The starting design was a 120-residue nanobody that lay across a helical face of PhoU, the phosphate-specific transport system accessory protein from Pseudomonadota.

Target sequence: MDSLNLNKHISGQFNAELESIRTQVMTMGGMVEQQLSDAITAMHNQDSDLAKRVIEGDKNVNMMEVAIDEACVRIIAKRQPTASDLRLVMVISKTIAELERIGDVADKICRTALEKFSQQHQPLLVSLESLGRHTIQMLHDVLDAFARMDIDEAVRILS

Starting nanobody sequence: QVQLQESGGGLVQPGGSLRLSCAASGSISNILGMGWYRQAPGKQREQVATIFIGDLLGYADSVKGRFTISRDNAKNTVYLQMNSLKPEDTAVYYCNALQQGEGRGTEQSWGQGTQVTVSS

The two are predicted to dock like this:
């Protein structure tokens, strides 16, 4: 069997696996968006129960990041992707790493808020809220670029 | 909201095996992931294994190679096959479901828990 037929077969299966990973990255993005929105709400309303739920929910984000990263490693080891396919996998890896970091920001906001609710530390709360809002916008931009598969724009936003 | 019903817990000797089941019912069309958490007495609840959309599998390091999560879509049921059980696996095991909420948001649902005890 010539290499063209083998490459076509491998490339077709690789595209299906890549499309599945796109869905998974968008799902992770939705989880992180919910976590960050809830963290801001918990801080604004001084809602201790919601803050605790955000801290617990960060575990789903972390596990999904590891699982997607391992899936990418398996695809690379199994297929022999082209240079452009490798670039796309690297964008996926950088995207999920940034999503996990955003989830960590939501977790940190909630842990800090739980410690400071009784202290009425207004300048800190204003700074944390501003950070959260900026981070949500960055998240939306990364997800929109990734959904359109605009690799160059996603790398620029992530930097 | 999805409703989750666990079964399959029990007492087993070290090195033994158990299979947990979690059947989902109710609003099941928007499930993004289903899995298992566990909580030992006096400890924080920890994630054990989750099967995410697209059959993406996640495992805690402490259970990799010993536990296997699987799904039967026809029964809306997730299974956790637990092999080579150790005393430190003793905990209440909770089924968890992650669902898409409004917009891009997500919601979590929990089962009642099933006790797993690994003891000589």
């Amino acid at each position: 069997m010539d290499s063209l037929n083998l490459n076509k077969h491998i490339s077709g299966q690789f595209n299906a696996e890549l499309e599945s990973i796109r869905t998974q990255v968008m799902t992770m993005g939705g989880m992180v968006e919910q976590q960050l929105s809830d963290a801001i709400t918990a801080m604004h309303n001084q809602d201790s129960d919601l803050a605790k739920r955000v801290i617990e929910g960060d575990k789903n984000v972390n596990m999904m990041e590891v699982a997607i990263d391992e899936a990418c490693v398996r695809i690379i080891a199994k297929r022999q992707p082209t240079a452009s396919d490798l670039r796309l996998v690297m964008v996926i890896s950088k995207t999920i790493a940034e999503l996990e970091r955003i989830g960590d920001v939501a977790d940190k906001i909630c842990r800090t808020a739980l410690e400071k609710f009784s202290q009425q530390h207004q300048p800190l709360l204003v700074s944390l809220e501003s950070l959260g809002r900026h981070t949500i916008q960055m998240l939306h931009d990364v997800l929109d670029a990734f959904a359109r598969m605009d690799i160059d724009e996603a790398v620029r936003i992530l930097s | 909201q999805v409703q989750l019903q666990e079964s399959g817990g029990g007492l087993v000797q070290p090195g033994g095996s158990l299979r947990l089941s979690c059947a989902a019912s109710g609003s099941i069309s928007n499930i993004l992931g289903m899995g298992w958490y566990r909580q030992a007495p006096g400890k924080q609840r920890e994630q054990v294994a989750t099967i995410f959309i697209g059959d993406l599998l996640g495992y805690a390091d402490s259970v990799k190679g010993r536990f296997t999560i699987s799904r039967d879509n026809a029964k809306n049921t997730v299974y956790l096959q637990m092999n080579s059980l150790k005393p430190e696996d003793t905990a209440v095991y909770y089924c968890n479901a992650l669902q898409q909420g409004e917009g891009r948001g997500t919601e979590q649902s929990w089962g009642q828990g099933t006790q797993v005890t690994v003891s000589s």

All structures and binding effects described here were model predictions, and experiments might show otherwise. Residues are numbered sequentially along each chain, not by an antibody scheme.

In the binder's CDR2, F52 rested on target M64, I53 met T23 and made a backbone hydrogen bond to Q24, and L56 nestled among Q24, M64, A67 and I68. L32 of CDR1 lay against target T27. From CDR3, L98 and T106 reached target M31, while R104 paired with D144. The framework also took part: Y37 and Q47 hydrogen-bonded to target N60, and R45 and K64 formed salt bridges with target E56 and E70, respectively. Each candidate was built from and compared with the working design, the best found up to that point.

## Candidate 1: I53T, L56T, R104P, G105D

Combining I53T, L56T, R104P and G105D gave a far poorer predicted binder. The mutations made two hydrophobic CDR2 residues smaller and more polar, and removed the arginine that had paired with target D144. No reliable pose emerged, and the loss could not be assigned to any one change.

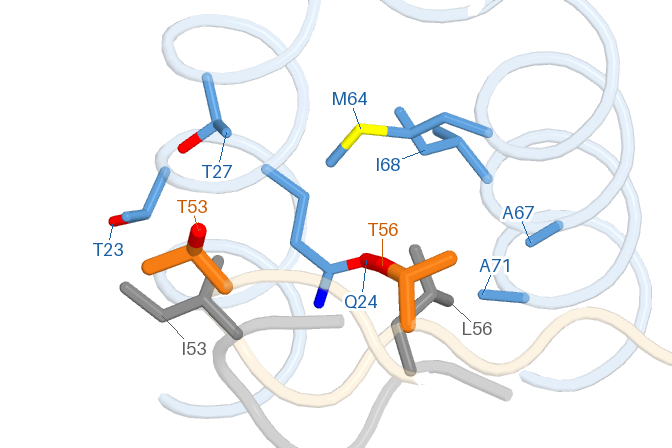
L56T and I53T are shown near target T23, Q24, M64 and I68, with old side chains gray, new ones orange and target residues blue. These views use one predicted model apiece and draw its polar contacts as dashes; only those that persist from model to model count as bonds in the text.

## Candidate 2: L56P

L56P alone was predicted to be severely damaging. Leucine had covered the largely nonpolar patch around target M64, A67 and I68, whereas the proline variant could not be placed with confidence. Proline probably sacrificed that packing, and may also have distorted the loop backbone.

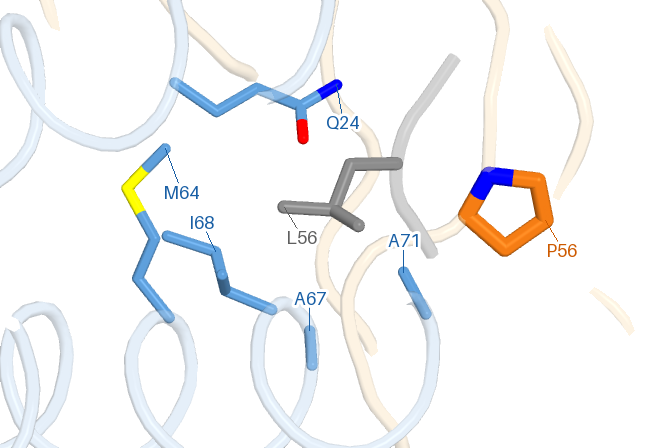
L56P is overlaid on the working design's pose beside target Q24, M64, A67 and I68.

## Candidate 3: G101L

With G101L in CDR3, predicted affinity was higher. Neither residue touched the target consistently. Elsewhere, binder L98 gained packing on target N60, while the binder's I53, R104 and T106 lost their contacts with T23, D144 and M31, respectively. These shifts did not clearly explain the gain. G101L was carried forward.

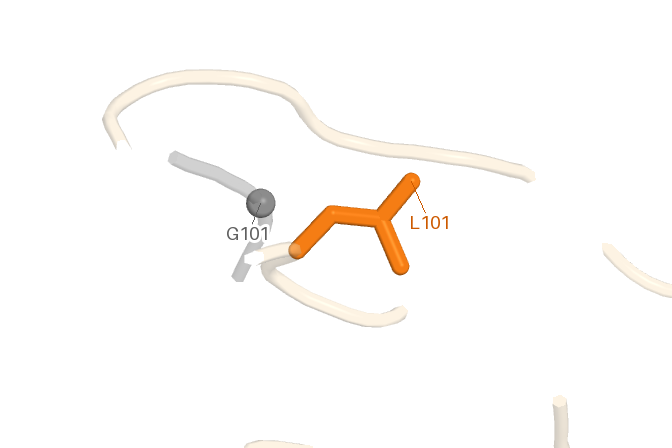
G101L is shown with no target residue near enough to be drawn.

## Candidate 4: L32E

L32E was predicted to be tolerated, with no clear gain, and was not kept. Glutamate lay against target T27 as leucine had, presumably through its methylene groups, and binder F52 picked up a contact with target M31.

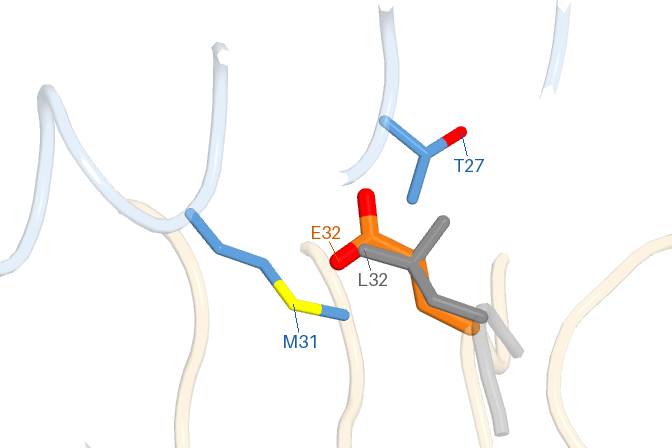
L32E is shown beside target T27 and M31.

## Candidate 5: F52L

The modelled interaction became much weaker with F52L. The phenylalanine ring had rested on target M63 and M64, and without it no dependable binding mode was found. Methionines pack well against aromatic rings, so the broad, flat surface probably mattered beyond hydrophobicity alone.

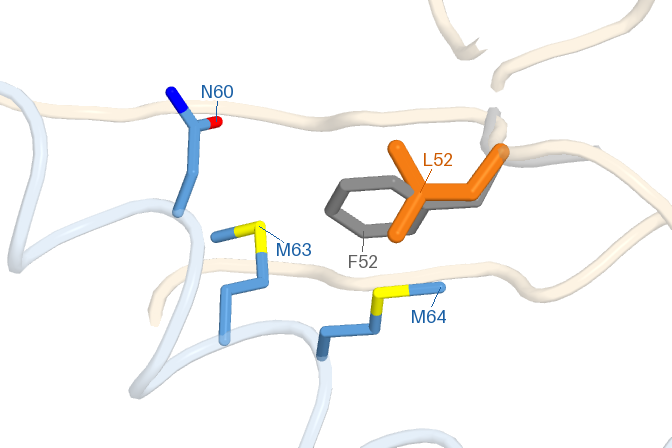
F52L is superimposed on the working design's pose near target N60, M63 and M64.

## Candidate 6: L32E, G33A, M34I, G54L

The predicted effect of L32E, G33A, M34I and G54L together was positive. Where G54 had only grazed the target, L54 packed against its S20 and T23. Binder E32 stayed on T27, A33 brushed N60, and I34 made no lasting contact. Binder F52 extended onto target M31 and N60, and I53 onto Q24, although L98 left N60. The surface newly covered by L54 was a plausible source of the gain, but that mutation was not tested alone. All four entered the working design.

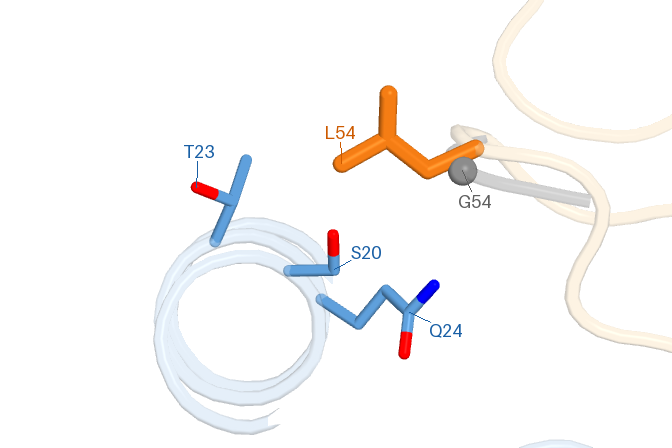
G54L is shown next to target S20, T23 and Q24.

## Candidate 7: I53V

I53V left predicted affinity essentially unchanged. Valine preserved both the backbone hydrogen bond to target Q24 and the packing on Q24 and T27, suggesting that a shorter branched side chain sufficed. The working design kept isoleucine.

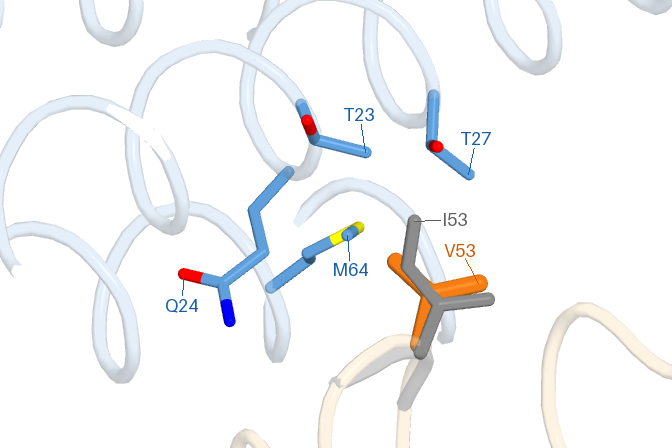
I53V is shown with target T23, Q24, T27 and M64.

## Candidate 8: E32L, A33G, I53V, L98F

The reversions E32L and A33G, joined by I53V and L98F, had a neutral predicted effect and were not adopted. Binder F98 reached target N60 as well as M31, and V53 retained the contacts of isoleucine. However, L32 only skimmed target T27, and binder Q47 and F52 lost their packing on K59 and M31, respectively. Gains and losses may have cancelled.

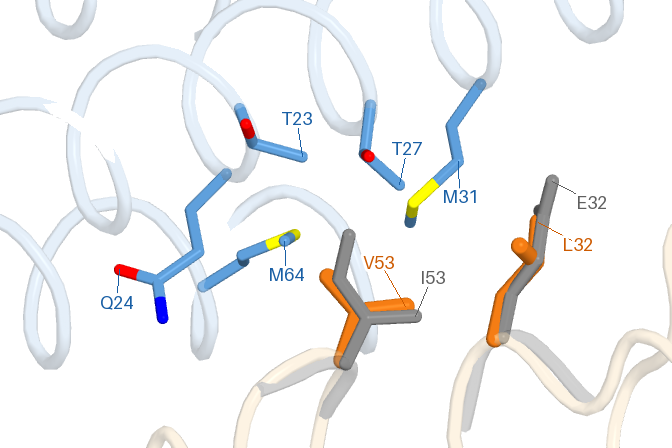
I53V and E32L are shown near target Q24, T27 and M31.

## Candidate 9: Q108L

Q108L made neither a better nor a poorer predicted binder, and was set aside. Leucine settled against target E56, which glutamine had scarcely reached, while binder F52 lost touch with M31. Nonpolar contact may have been worth little beside the target's charged R53 and E56.

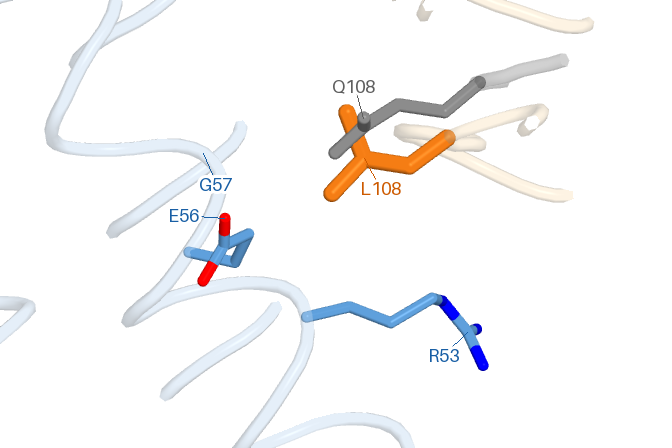
Q108L is shown beside target R53, E56 and G57.

## Candidate 10: T50Q, I53L, Y59G, L98G

Predicted affinity was far lower with T50Q, I53L, Y59G and L98G. The glycines removed side chains that had brushed target M63 and packed on M31, while glutamine added bulk near N60. Lost packing or crowding could have contributed, but the pose was too uncertain to tell.

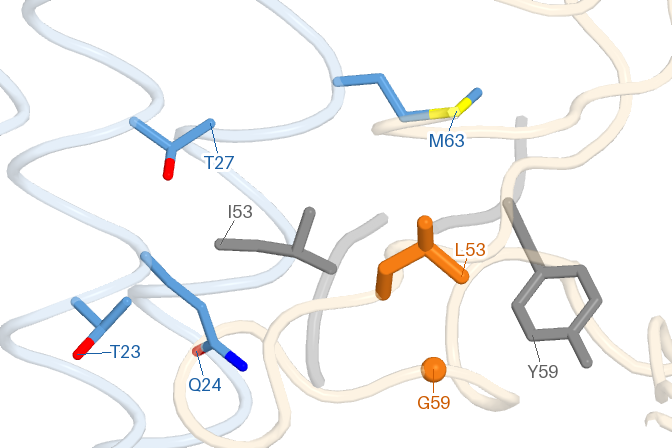
I53L and Y59G are laid onto the working design's pose with target Q24, T27 and M63.

## Candidate 11: I53G

I53G weakened the modelled interaction. Glycine kept neither the packing on target Q24 and T27 nor the backbone hydrogen bond to Q24. Binder E32 also left T27, and R45 and Q47 lost contacts with target K59. Since valine had been tolerated, a branched side chain here probably helped seat the loop against the helix.

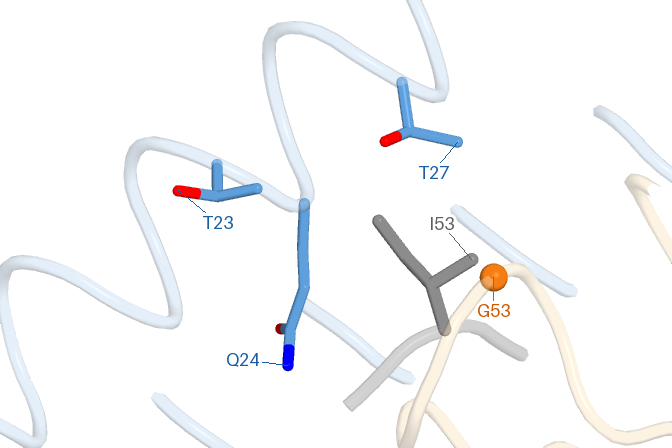
I53G is shown facing target T23, Q24 and T27.

## Candidate 12: I53T, L57S, G105S, T106P

Together, I53T, L57S, G105S and T106P had a negative predicted effect. Binder S105 gained hydrogen bonds to target Q34 and D38, P106 packed against Q34, and S57 remained marginal. T53 kept its backbone hydrogen bond but lost its packing, and the binder's E32, R45 and F52 each gave up a contact. The new CDR3 interactions apparently did not offset these losses, although no single cause was isolated.

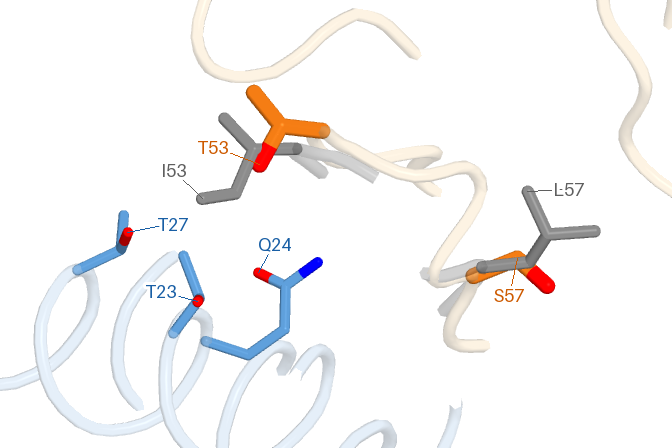
I53T and L57S are shown with target T23, Q24 and T27.

## Candidate 13: E32W, A33I, L54I, L57V

The set E32W, A33I, L54I and L57V was predicted to be highly damaging. It enlarged CDR1 residues close to target T27 and N60 and changed the branching of the side chain on S20 and T23. Crowding was one possible cause, but there was no trustworthy pose in which to check it.

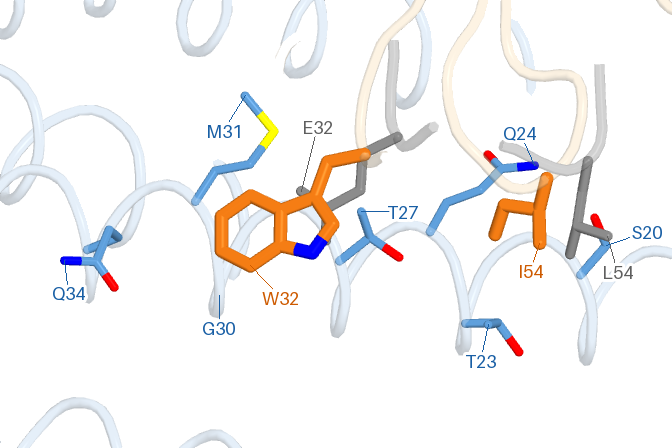
L54I and E32W are shown near target S20, T23, T27 and M31.

## Candidate 14: L54Y, L56K, Y59M, Q108N

A much poorer predicted binder resulted from L54Y, L56K, Y59M and Q108N, and its placement on the target was unresolved. Lysine would have brought a charge to the nonpolar patch at target M64, A67 and I68. This mismatch fitted the earlier losses involving binder L56, though the other mutations may have contributed.

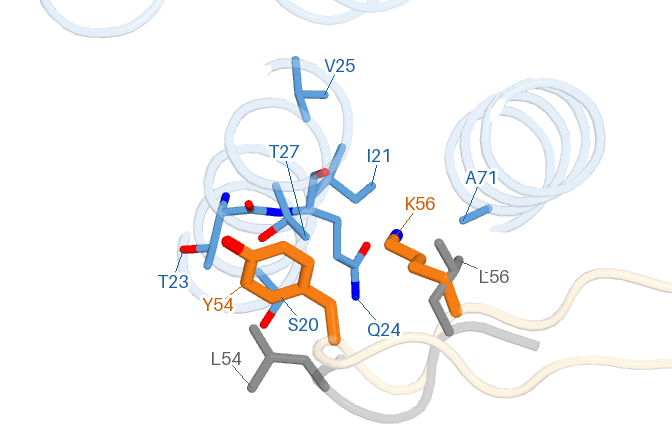
L56K and L54Y are overlaid on the working design's pose near target S20, T23, Q24 and A71.

## Candidate 15: F52L, G58A, Y59K, L98D

With F52L, G58A, Y59K and L98D, the modelled interaction became far weaker. The nanobody shifted, and L52 held target M63 and M64 but no longer reached M31 or N60. Binder D98 traded packing on M31 for a salt bridge to target K59 and a hydrogen bond to N60, while R45 lost its bonds to target E56 and K59. New contacts, including binder A58 on M63, seemingly could not compensate.

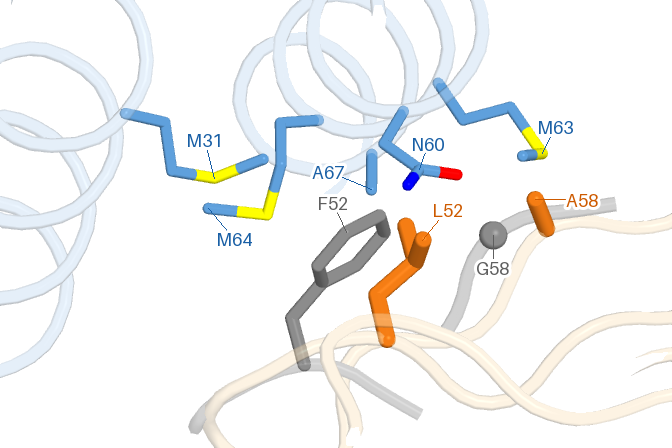
F52L and G58A are shown with target M31, N60, M63, M64 and A67.

## Candidate 16: G105K

G105K was predicted to be tolerated but not advantageous, and was not retained. Like glycine, lysine made only glancing contact with target Q34, as might be expected at the rim of an interface.

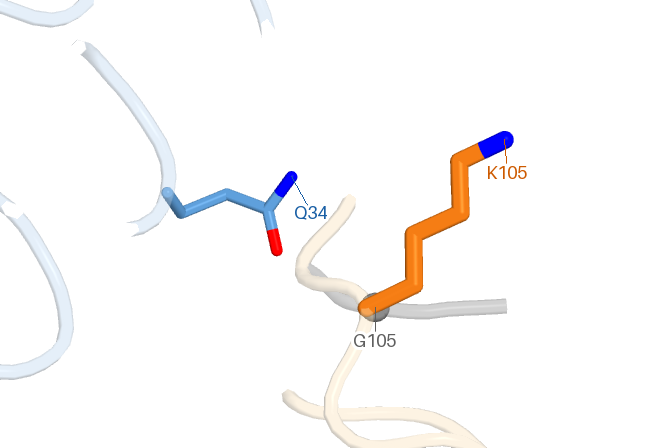
G105K is shown beside target Q34.

## The final design and the target's preferences

The best design overall was candidate 6, which carried L32E, G33A, M34I, G54L and G101L. It was a far better predicted binder than the starting nanobody, with a confidently modelled interface.

Final nanobody sequence: QVQLQESGGGLVQPGGSLRLSCAASGSISNIEAIGWYRQAPGKQREQVATIFILDLLGYADSVKGRFTISRDNAKNTVYLQMNSLKPEDTAVYYCNALQQLEGRGTEQSWGQGTQVTVSS

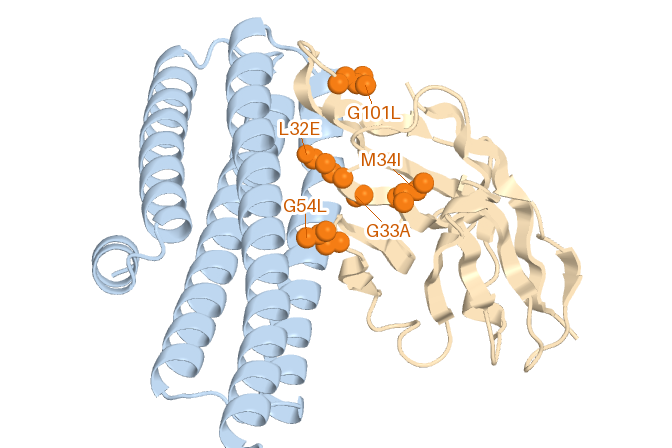
The final complex is shown with the target pale blue, the binder pale orange and side chains that differ from the start as orange spheres.

The predictions favored a hydrophobic CDR2 fitted closely to the target helices. Single mutations gave the clearest support for an aromatic ring at binder position 52 over target M63 and M64, isoleucine or valine at 53 against Q24 and T27, and leucine at 56 on M64, A67 and I68. Leucine at 54 extended this surface to target S20 and T23, though its benefit was seen only in combination. Around this core, the binder's unmutated R45, Q47 and K64 supplied polar partners for target E56, N60 and E70, and a large nonpolar residue at 98 covered M31. Leucine at 101 was favored without any steady target contact.

Binder positions 32, 105 and 108 accepted the single substitutions tried, and added peripheral contacts did not guarantee higher predicted affinity. The predictions argued against replacing the ring at 52 with leucine, removing the side chain at 53, or placing proline at 56. Less certainly, because the evidence came from combined mutations, they also disfavored polar or charged residues at 56, glycine or aspartate at 98, and added bulk at 32 and 33.